Client: How does a binder cover an exposed strand edge and the greasy helix beside it while accommodating the charges around them? That is the problem at this site on uridine phosphorylase from unclassified Lachnospiraceae.

The target sequence: MDWLFANDVEVLLCCGCCGVLADIPAGDVIIPTRALRGEGASYQYLPPGRYVELHQQPIQIFKDVLEECKISYMECTTWSTDCFYRETKDMVAHRIKQGCLAVEMECSTMAAVAQFRGKIFGQLLYSGDILVGTQDYDDRNWFSNKSARERLFQITVKALIRFSEADKISEE

The starting 71-residue minibinder: GFVRRVKRGDDSFIVFDFGTQFIFAYLKNASDEKAAEIRRFLAEMAAQSGDDDDDEEDEELLAIVERVLRQ

Co-folded model of the target and the binder:
Amino acid sequence: MDWLFANDVEVLLCCGCCGVLADIPAGDVIIPTRALRGEGASYQYLPPGRYVELHQQPIQIFKDVLEECKISYMECTTWSTDCFYRETKDMVAHRIKQGCLAVEMECSTMAAVAQFRGKIFGQLLYSGDILVGTQDYDDRNWFSNKSARERLFQITVKALIRFSEADKISEE
Amino acid sequence: GFVRRVKRGDDSFIVFDFGTQFIFAYLKNASDEKAAEIRRFLAEMAAQSGDDDDDEEDEELLAIVERVLRQ
């Protein structure tokens, strides 16, 4: 990721599946607004701290696109973990108290690298079928939610077009 | 995994998969040579991941990207 920002990439938008820490319907759209740094890589790029705040511009663009498409969504704190399948009930309870709704493996690191390089990162997630903290190892179903994945793909592309159009206006 | 460049006017986007996520890189004013370099770098990383991507699903997702860009 760092290589991309060092090589003329100004904006990265990311979309994909997350686990959830609350009982919410599978396939719901989630916009992370900050990420709990449950990994080591972000500390190579930003000073110590529990969270990385995501850039507001991608968040607002995602919200605008979703509202135009009449798709409901929620904003959240996500837990970015380096050990996704090792969560215990005690860890999950602690992360809920810290305000986390979603869990994934990339958000805090990607946001930290972008901030270190003065670049832009945003992320869009859909909820999987599985509440994190279960011992169920076979979770392929949340990767196979085709309609939610296609929806996020469409929204993310529309968001990219908005960034492209905003850049051209600002250059004039 | 897949790595694809998609053009819209003078701008380029590179779409690739990384783990359970898809990443869209906006390339403002990048030359064709730079975009090809970035695409090769990402293809090498995707080959190293070894995660289960279905090539047919990847082509369906790419078709969505191209359809939206035509609108």

Consultant: The binder pairs its third strand with the target's strand, lays its second helix along target Phe153 and Val157, and rests its first helix against target Trp3. All structures and outcomes here are computed predictions, with no experiments behind them.

Client: Would the binder lose grip with Phe24 to Leu, Ala25 to Val, Phe41 to Tyr and Glu60 to Ala?

Consultant: No, its predicted grip stays about the same. Leu24 gives up target Leu160 and Ala60 loses a salt bridge to target Lys146, while Val25 and Tyr41 add target Leu12 and Leu4 respectively. Gains may offset losses. The starting design remains the incumbent, our best so far.

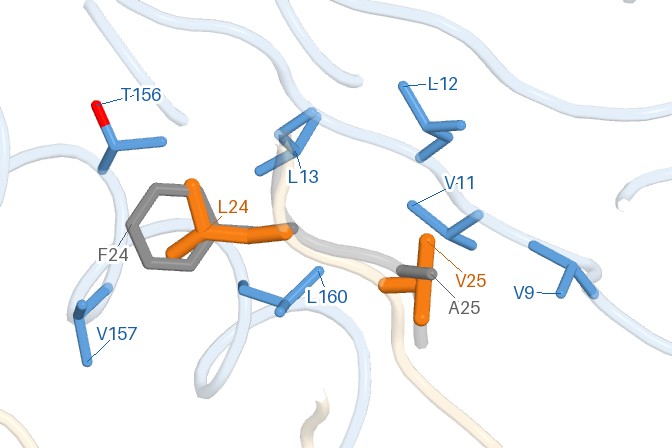
Phe24 to Leu and Ala25 to Val, old side chains gray and new ones orange, with target residues including Val9, Leu12 and Leu160 in blue. These views use one predicted model apiece and draw its polar contacts as dashes; the text goes by what most predictions agree on, which may be fewer bonds.

Client: Would Phe22 to Tyr, Lys28 to Pro, Phe41 to Tyr and Glu60 to Arg disrupt binding?

Consultant: No, they enhance predicted binding, and all four carry forward. On the second helix, Arg60 turns a likely repulsion from target Glu150 into a salt bridge, though it now faces a like charge in target Lys146. Loop residue Pro28 trades target Asp167 and Glu171 for Glu10, while Tyr22 and Tyr41 keep target Phe153 and Trp3. The charge reversal may help, but its effect isn't isolated.

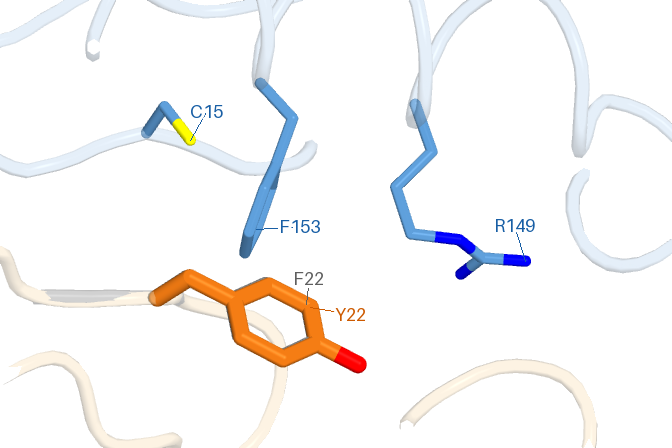
Phe22 to Tyr beside target Cys15, Arg149 and Phe153.

Client: Is a candidate with Asp54 to Glu, Glu57 to Ala, Leu61 to Val and Leu69 to Phe a stronger binder?

Consultant: No, it's predicted to be weaker, so the incumbent stays. Glu54 takes over Glu57's salt bridge to target Arg149, and Phe69 keeps leucine's partners. The shorter Val61 holds target Phe153 but loses Arg149 and Glu150, which may loosen the second helix.

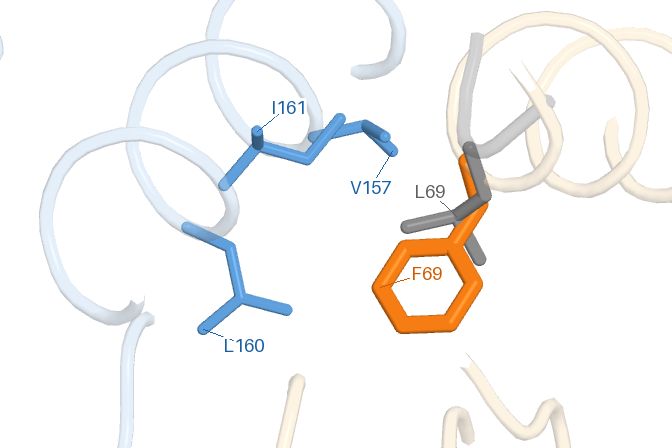
Leu69 to Phe beside target Val157, Leu160 and Ile161.

Client: Tyr26 to His, Tyr41 to Ile, Leu61 to Gly and Val65 to Ile: good idea or bad?

Consultant: Bad idea; predicted binding drops sharply. His26, Ile41 and Ile65 keep their predecessors' partners, but Gly61 hardly reaches target Phe153. Glycine probably leaves a cavity and destabilizes the helix, though the other substitutions may contribute.

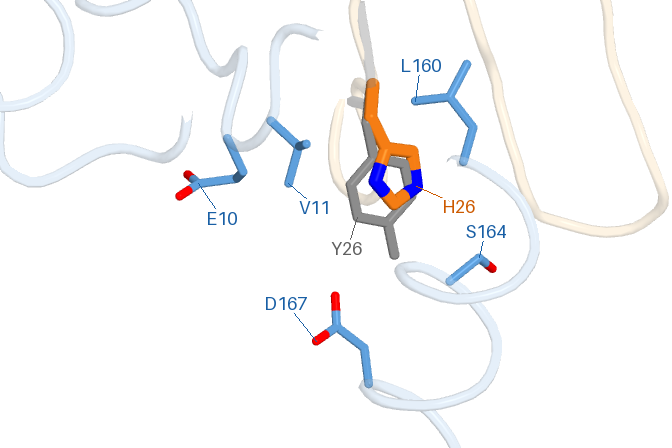
Tyr26 to His beside target Glu10, Val11 and Ser164.

Client: Would Ile23 to Leu with Phe24 to Ala loosen the grip?

Consultant: No, the modelled grip tightens, making this the incumbent. On the pairing strand, Leu23 keeps target Leu12 and exchanges Met1 and Met110 for Cys14. Ala24 retains its backbone hydrogen bond to target Leu13 and its contact with Leu160, but leaves Phe153, Thr156 and Val157. Lost contacts don't explain a gain; perhaps the strand settles better without the ring.

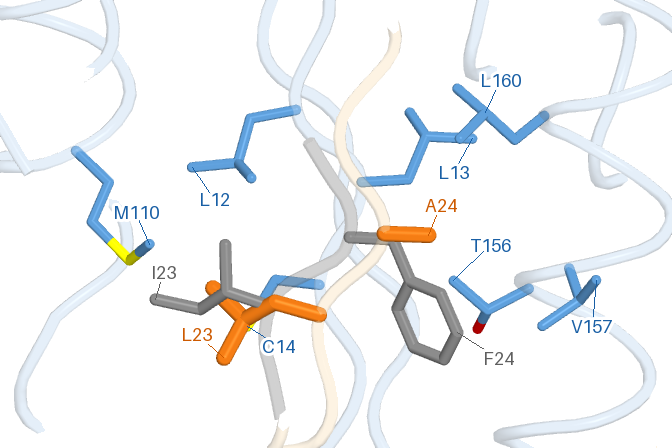
Phe24 to Ala and Ile23 to Leu among target Leu12, Leu13, Cys14 and Leu160.

Client: Would Leu27 to Phe and Ile38 to Leu disrupt binding?

Consultant: Yes, predicted binding is severely disrupted. Loop residue Phe27 rests against target Val9, Leu38 still meets target Trp3, and binder Lys34 loses target Asp8. These small shifts don't explain so large a drop.

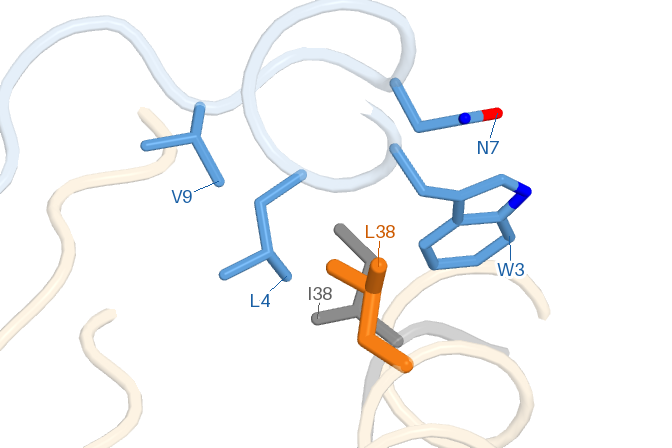
Ile38 to Leu beside target Trp3, Leu4 and Val9.

Client: Is the Val15 to Phe candidate a stronger binder?

Consultant: Yes, it's predicted to be stronger and becomes the incumbent. From the second strand, valine reaches only target Phe153, whereas phenylalanine spans Phe153 and Val157. This lone substitution earns the credit, probably by burying more hydrophobic surface, including some that binder Phe24 once covered.

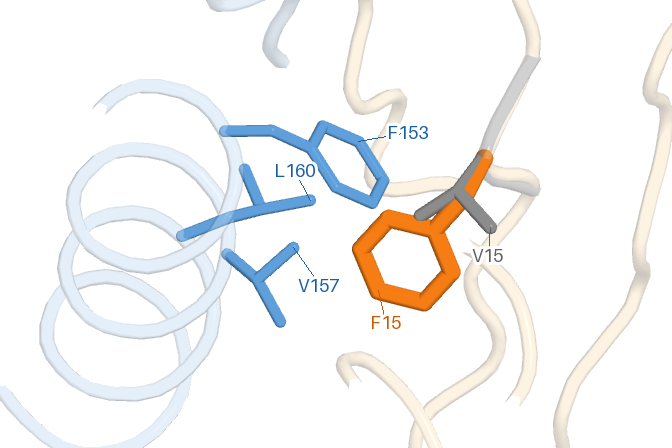
Val15 to Phe beside target Phe153, Val157 and Leu160.

Client: Phe13 to Tyr, Phe15 to Pro, Tyr41 to Trp and Val65 to Ile: good or bad for binding?

Consultant: Bad; computed binding drops. Tyr13 adds a hydrogen bond to target Ser164, Trp41 keeps the same partners, and Ile65 shifts from target Phe153 to Val157. Pro15 loses target Val157 and, lacking a backbone amide hydrogen, may also disturb the binder's sheet.

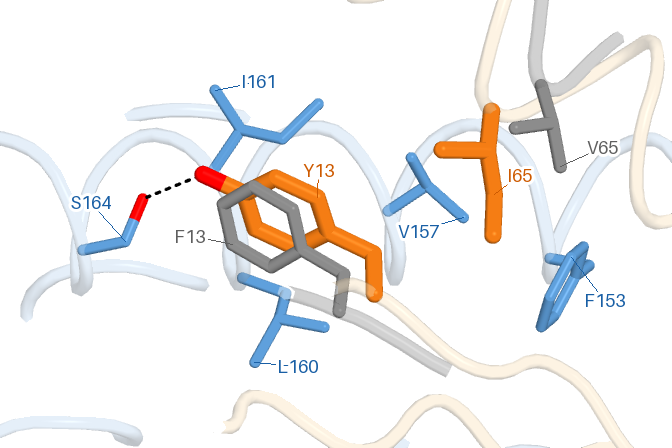
Phe13 to Tyr and Val65 to Ile near target Phe153, Val157 and Ser164.

Client: If the Val68 to Asp candidate were made, would it lose grip?

Consultant: Yes, its grip is expected to loosen. Valine, late in the second helix, lies against target Val157 and Lys158. Aspartate forms a salt bridge with that lysine but abandons Val157, suggesting that the charge pair can't replace nonpolar packing here.

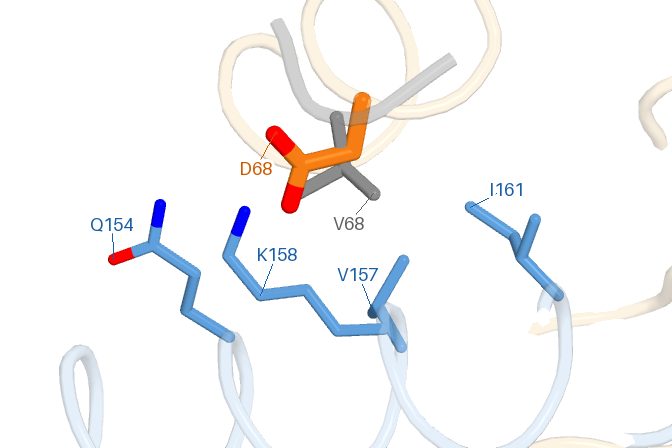
Val68 to Asp beside target Val157 and Lys158.

Client: Would Gln21 to Met and Ala25 to Leu disrupt binding?

Consultant: No, predicted binding looks undisturbed. On the pairing strand, Met21 keeps target Cys14 but loses Glu106, and Leu25 adds target Leu4. Meanwhile binder Phe16 and Leu23 both leave target Leu12. It may be an even trade, and neither substitution carries forward.

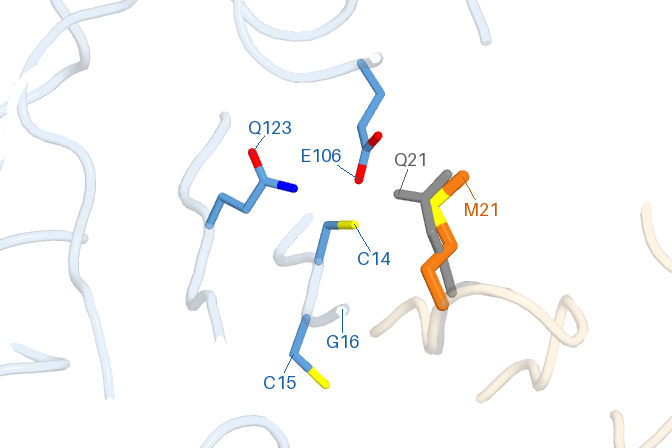
Gln21 to Met beside target Cys14, Glu106 and Gln123.

Client: Does Arg67 to Glu make a stronger binder?

Consultant: No, it's predicted to bind about as well, so Arg67 stays. The arginine only grazes target Gln154 and glutamate finds no lasting partner, so charge probably matters little at this helix position.

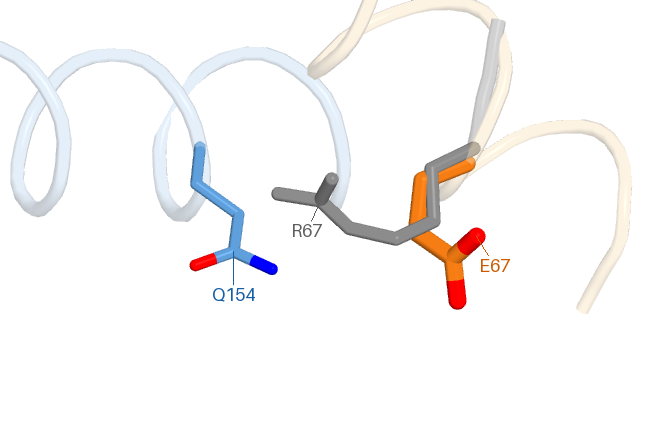
Arg67 to Glu near target Gln154.

Client: Phe2 to Leu, Asp11 to Ala, Leu23 to Ile and Tyr41 to Trp: good idea or bad?

Consultant: Bad idea; predicted affinity falls. Positions 2 and 41 keep their contacts, but Ala11 forfeits the salt bridge to target Lys168. Ile23 adds target Met1, while binder Phe16 moves from target Leu12 to Leu4 and binder Gln21 leaves target Cys14. Either the lost charge or the repacking could be responsible.

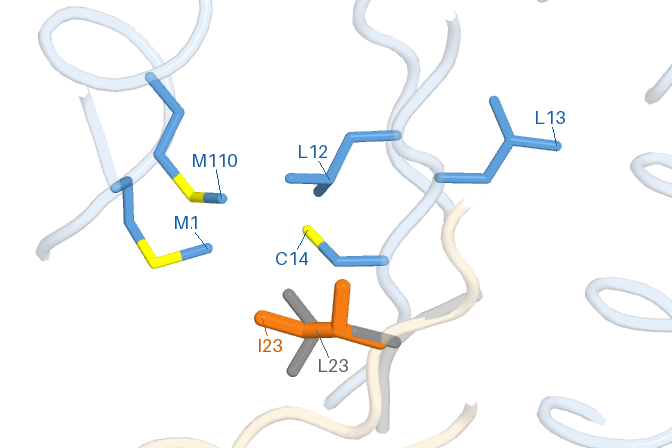
Leu23 to Ile beside target Met1, Leu12 and Cys14.

Client: Would Thr20 to Gly cost the binder grip?

Consultant: No, its modelled grip is about the same, and Thr20 stays. This loop threonine just brushes target Cys15 and Gly16, and glycine just brushes target Arg149, so there seems little to lose.

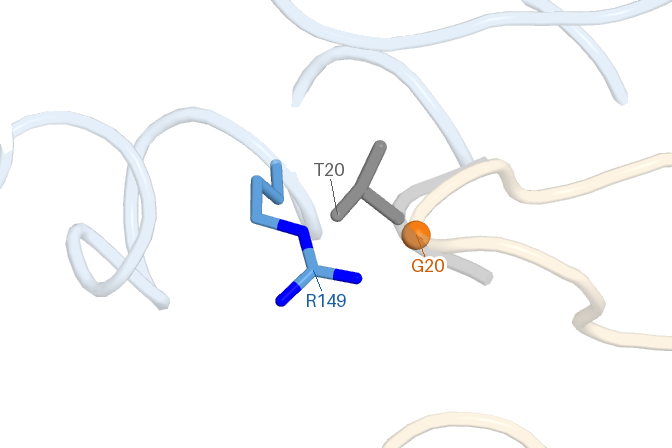
Thr20 to Gly near target Arg149.

Client: Would Leu23 to Val and Ala30 to Arg disrupt binding?

Consultant: Yes, predicted binding suffers, although Arg30 gains a salt bridge from its loop to target Asp8. Val23 echoes isoleucine: it adds target Met1, while binder Phe16 and Gln21 lose target Leu12 and Cys14. That repetition suggests beta-branched side chains fit less well here, though neither is tested alone.

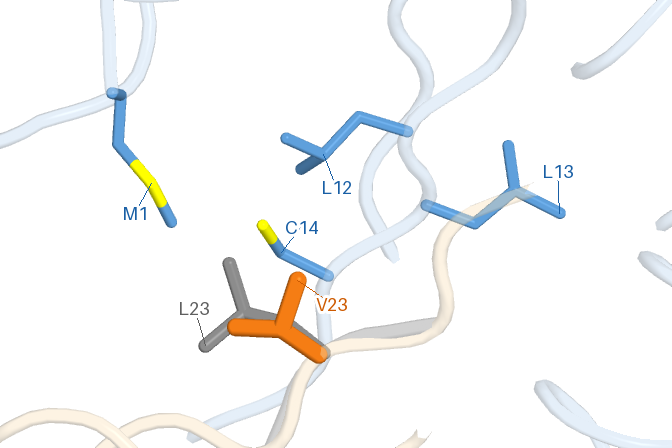
Leu23 to Val beside target Met1, Leu12 and Cys14.

Client: Is the candidate with Tyr22 to Met and Asp54 to Leu stronger?

Consultant: No, it's expected to bind about as well, so the incumbent stands. Met22 preserves the backbone bond to target Cys15 and the packing against Arg149 and Phe153, and adds Trp142. A flexible nonpolar chain can apparently stand in for the ring. Leu54 loses only a faint touch on target Lys146.

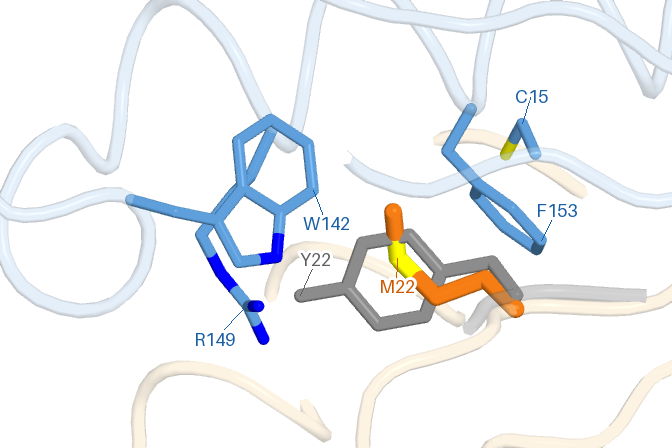
Tyr22 to Met among target Cys15, Trp142, Arg149 and Phe153.

Client: Glu57 to Pro with Leu61 to Ile: good or bad for binding?

Consultant: Bad; predicted binding falls steeply. Pro57 loses only a marginal contact with target Glu150, and Ile61 touches both target Glu150 and Phe153, so contacts don't account for it. Proline and a beta-branched residue may distort the second helix.

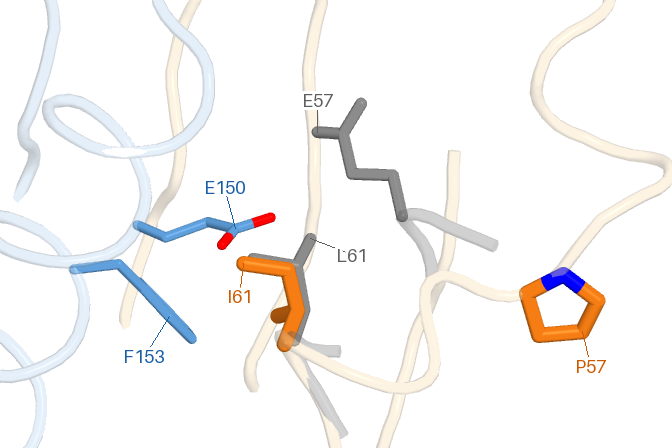
Leu61 to Ile and Glu57 to Pro near target Glu150 and Phe153.

Client: Which design comes out best overall?

Consultant: The incumbent carrying Val15 to Phe, Phe22 to Tyr, Ile23 to Leu, Phe24 to Ala, Lys28 to Pro, Phe41 to Tyr and Glu60 to Arg. It is predicted to bind far better than the start, with a confidently modelled interface.

Its sequence: GFVRRVKRGDDSFIFFDFGTQYLAAYLPNASDEKAAEIRRYLAEMAAQSGDDDDDEEDERLLAIVERVLRQ

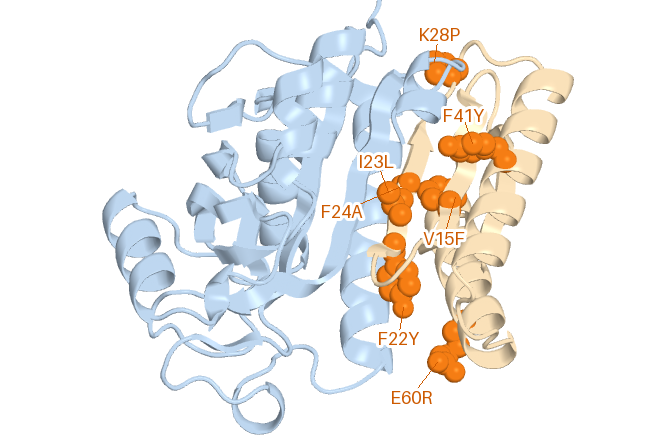
The final complex, target pale blue and binder pale orange, with side chains that differ from the start as orange spheres.

Client: So what does this target want from a binder?

Consultant: The predictions favor a strand whose positions 22, 24 and 26 hydrogen-bond to the target backbone between Glu10 and Cys15. Along it, they favor leucine at 23 together with alanine at 24, and accept tyrosine or methionine at 22.

They also favor nonpolar cover for the target helix from Phe153 to Ile161, supplied by binder Phe13, Phe15, Leu61, Ile64, Val65, Val68 and Leu69. The evidence is cleanest for Phe15 and Val68. Binder Ile38 and Tyr41 cover target Trp3, while at the rim binder Arg8, Asp11 and Arg60 pair with target Glu165, Lys168 and Glu150. Binder positions 20 and 67 look tolerant.

Avoid aspartate at 68. On the less direct evidence of combined substitutions, also avoid replacing Leu61, beta-branching at 23, proline at 15 or 57, and Phe27 together with Leu38.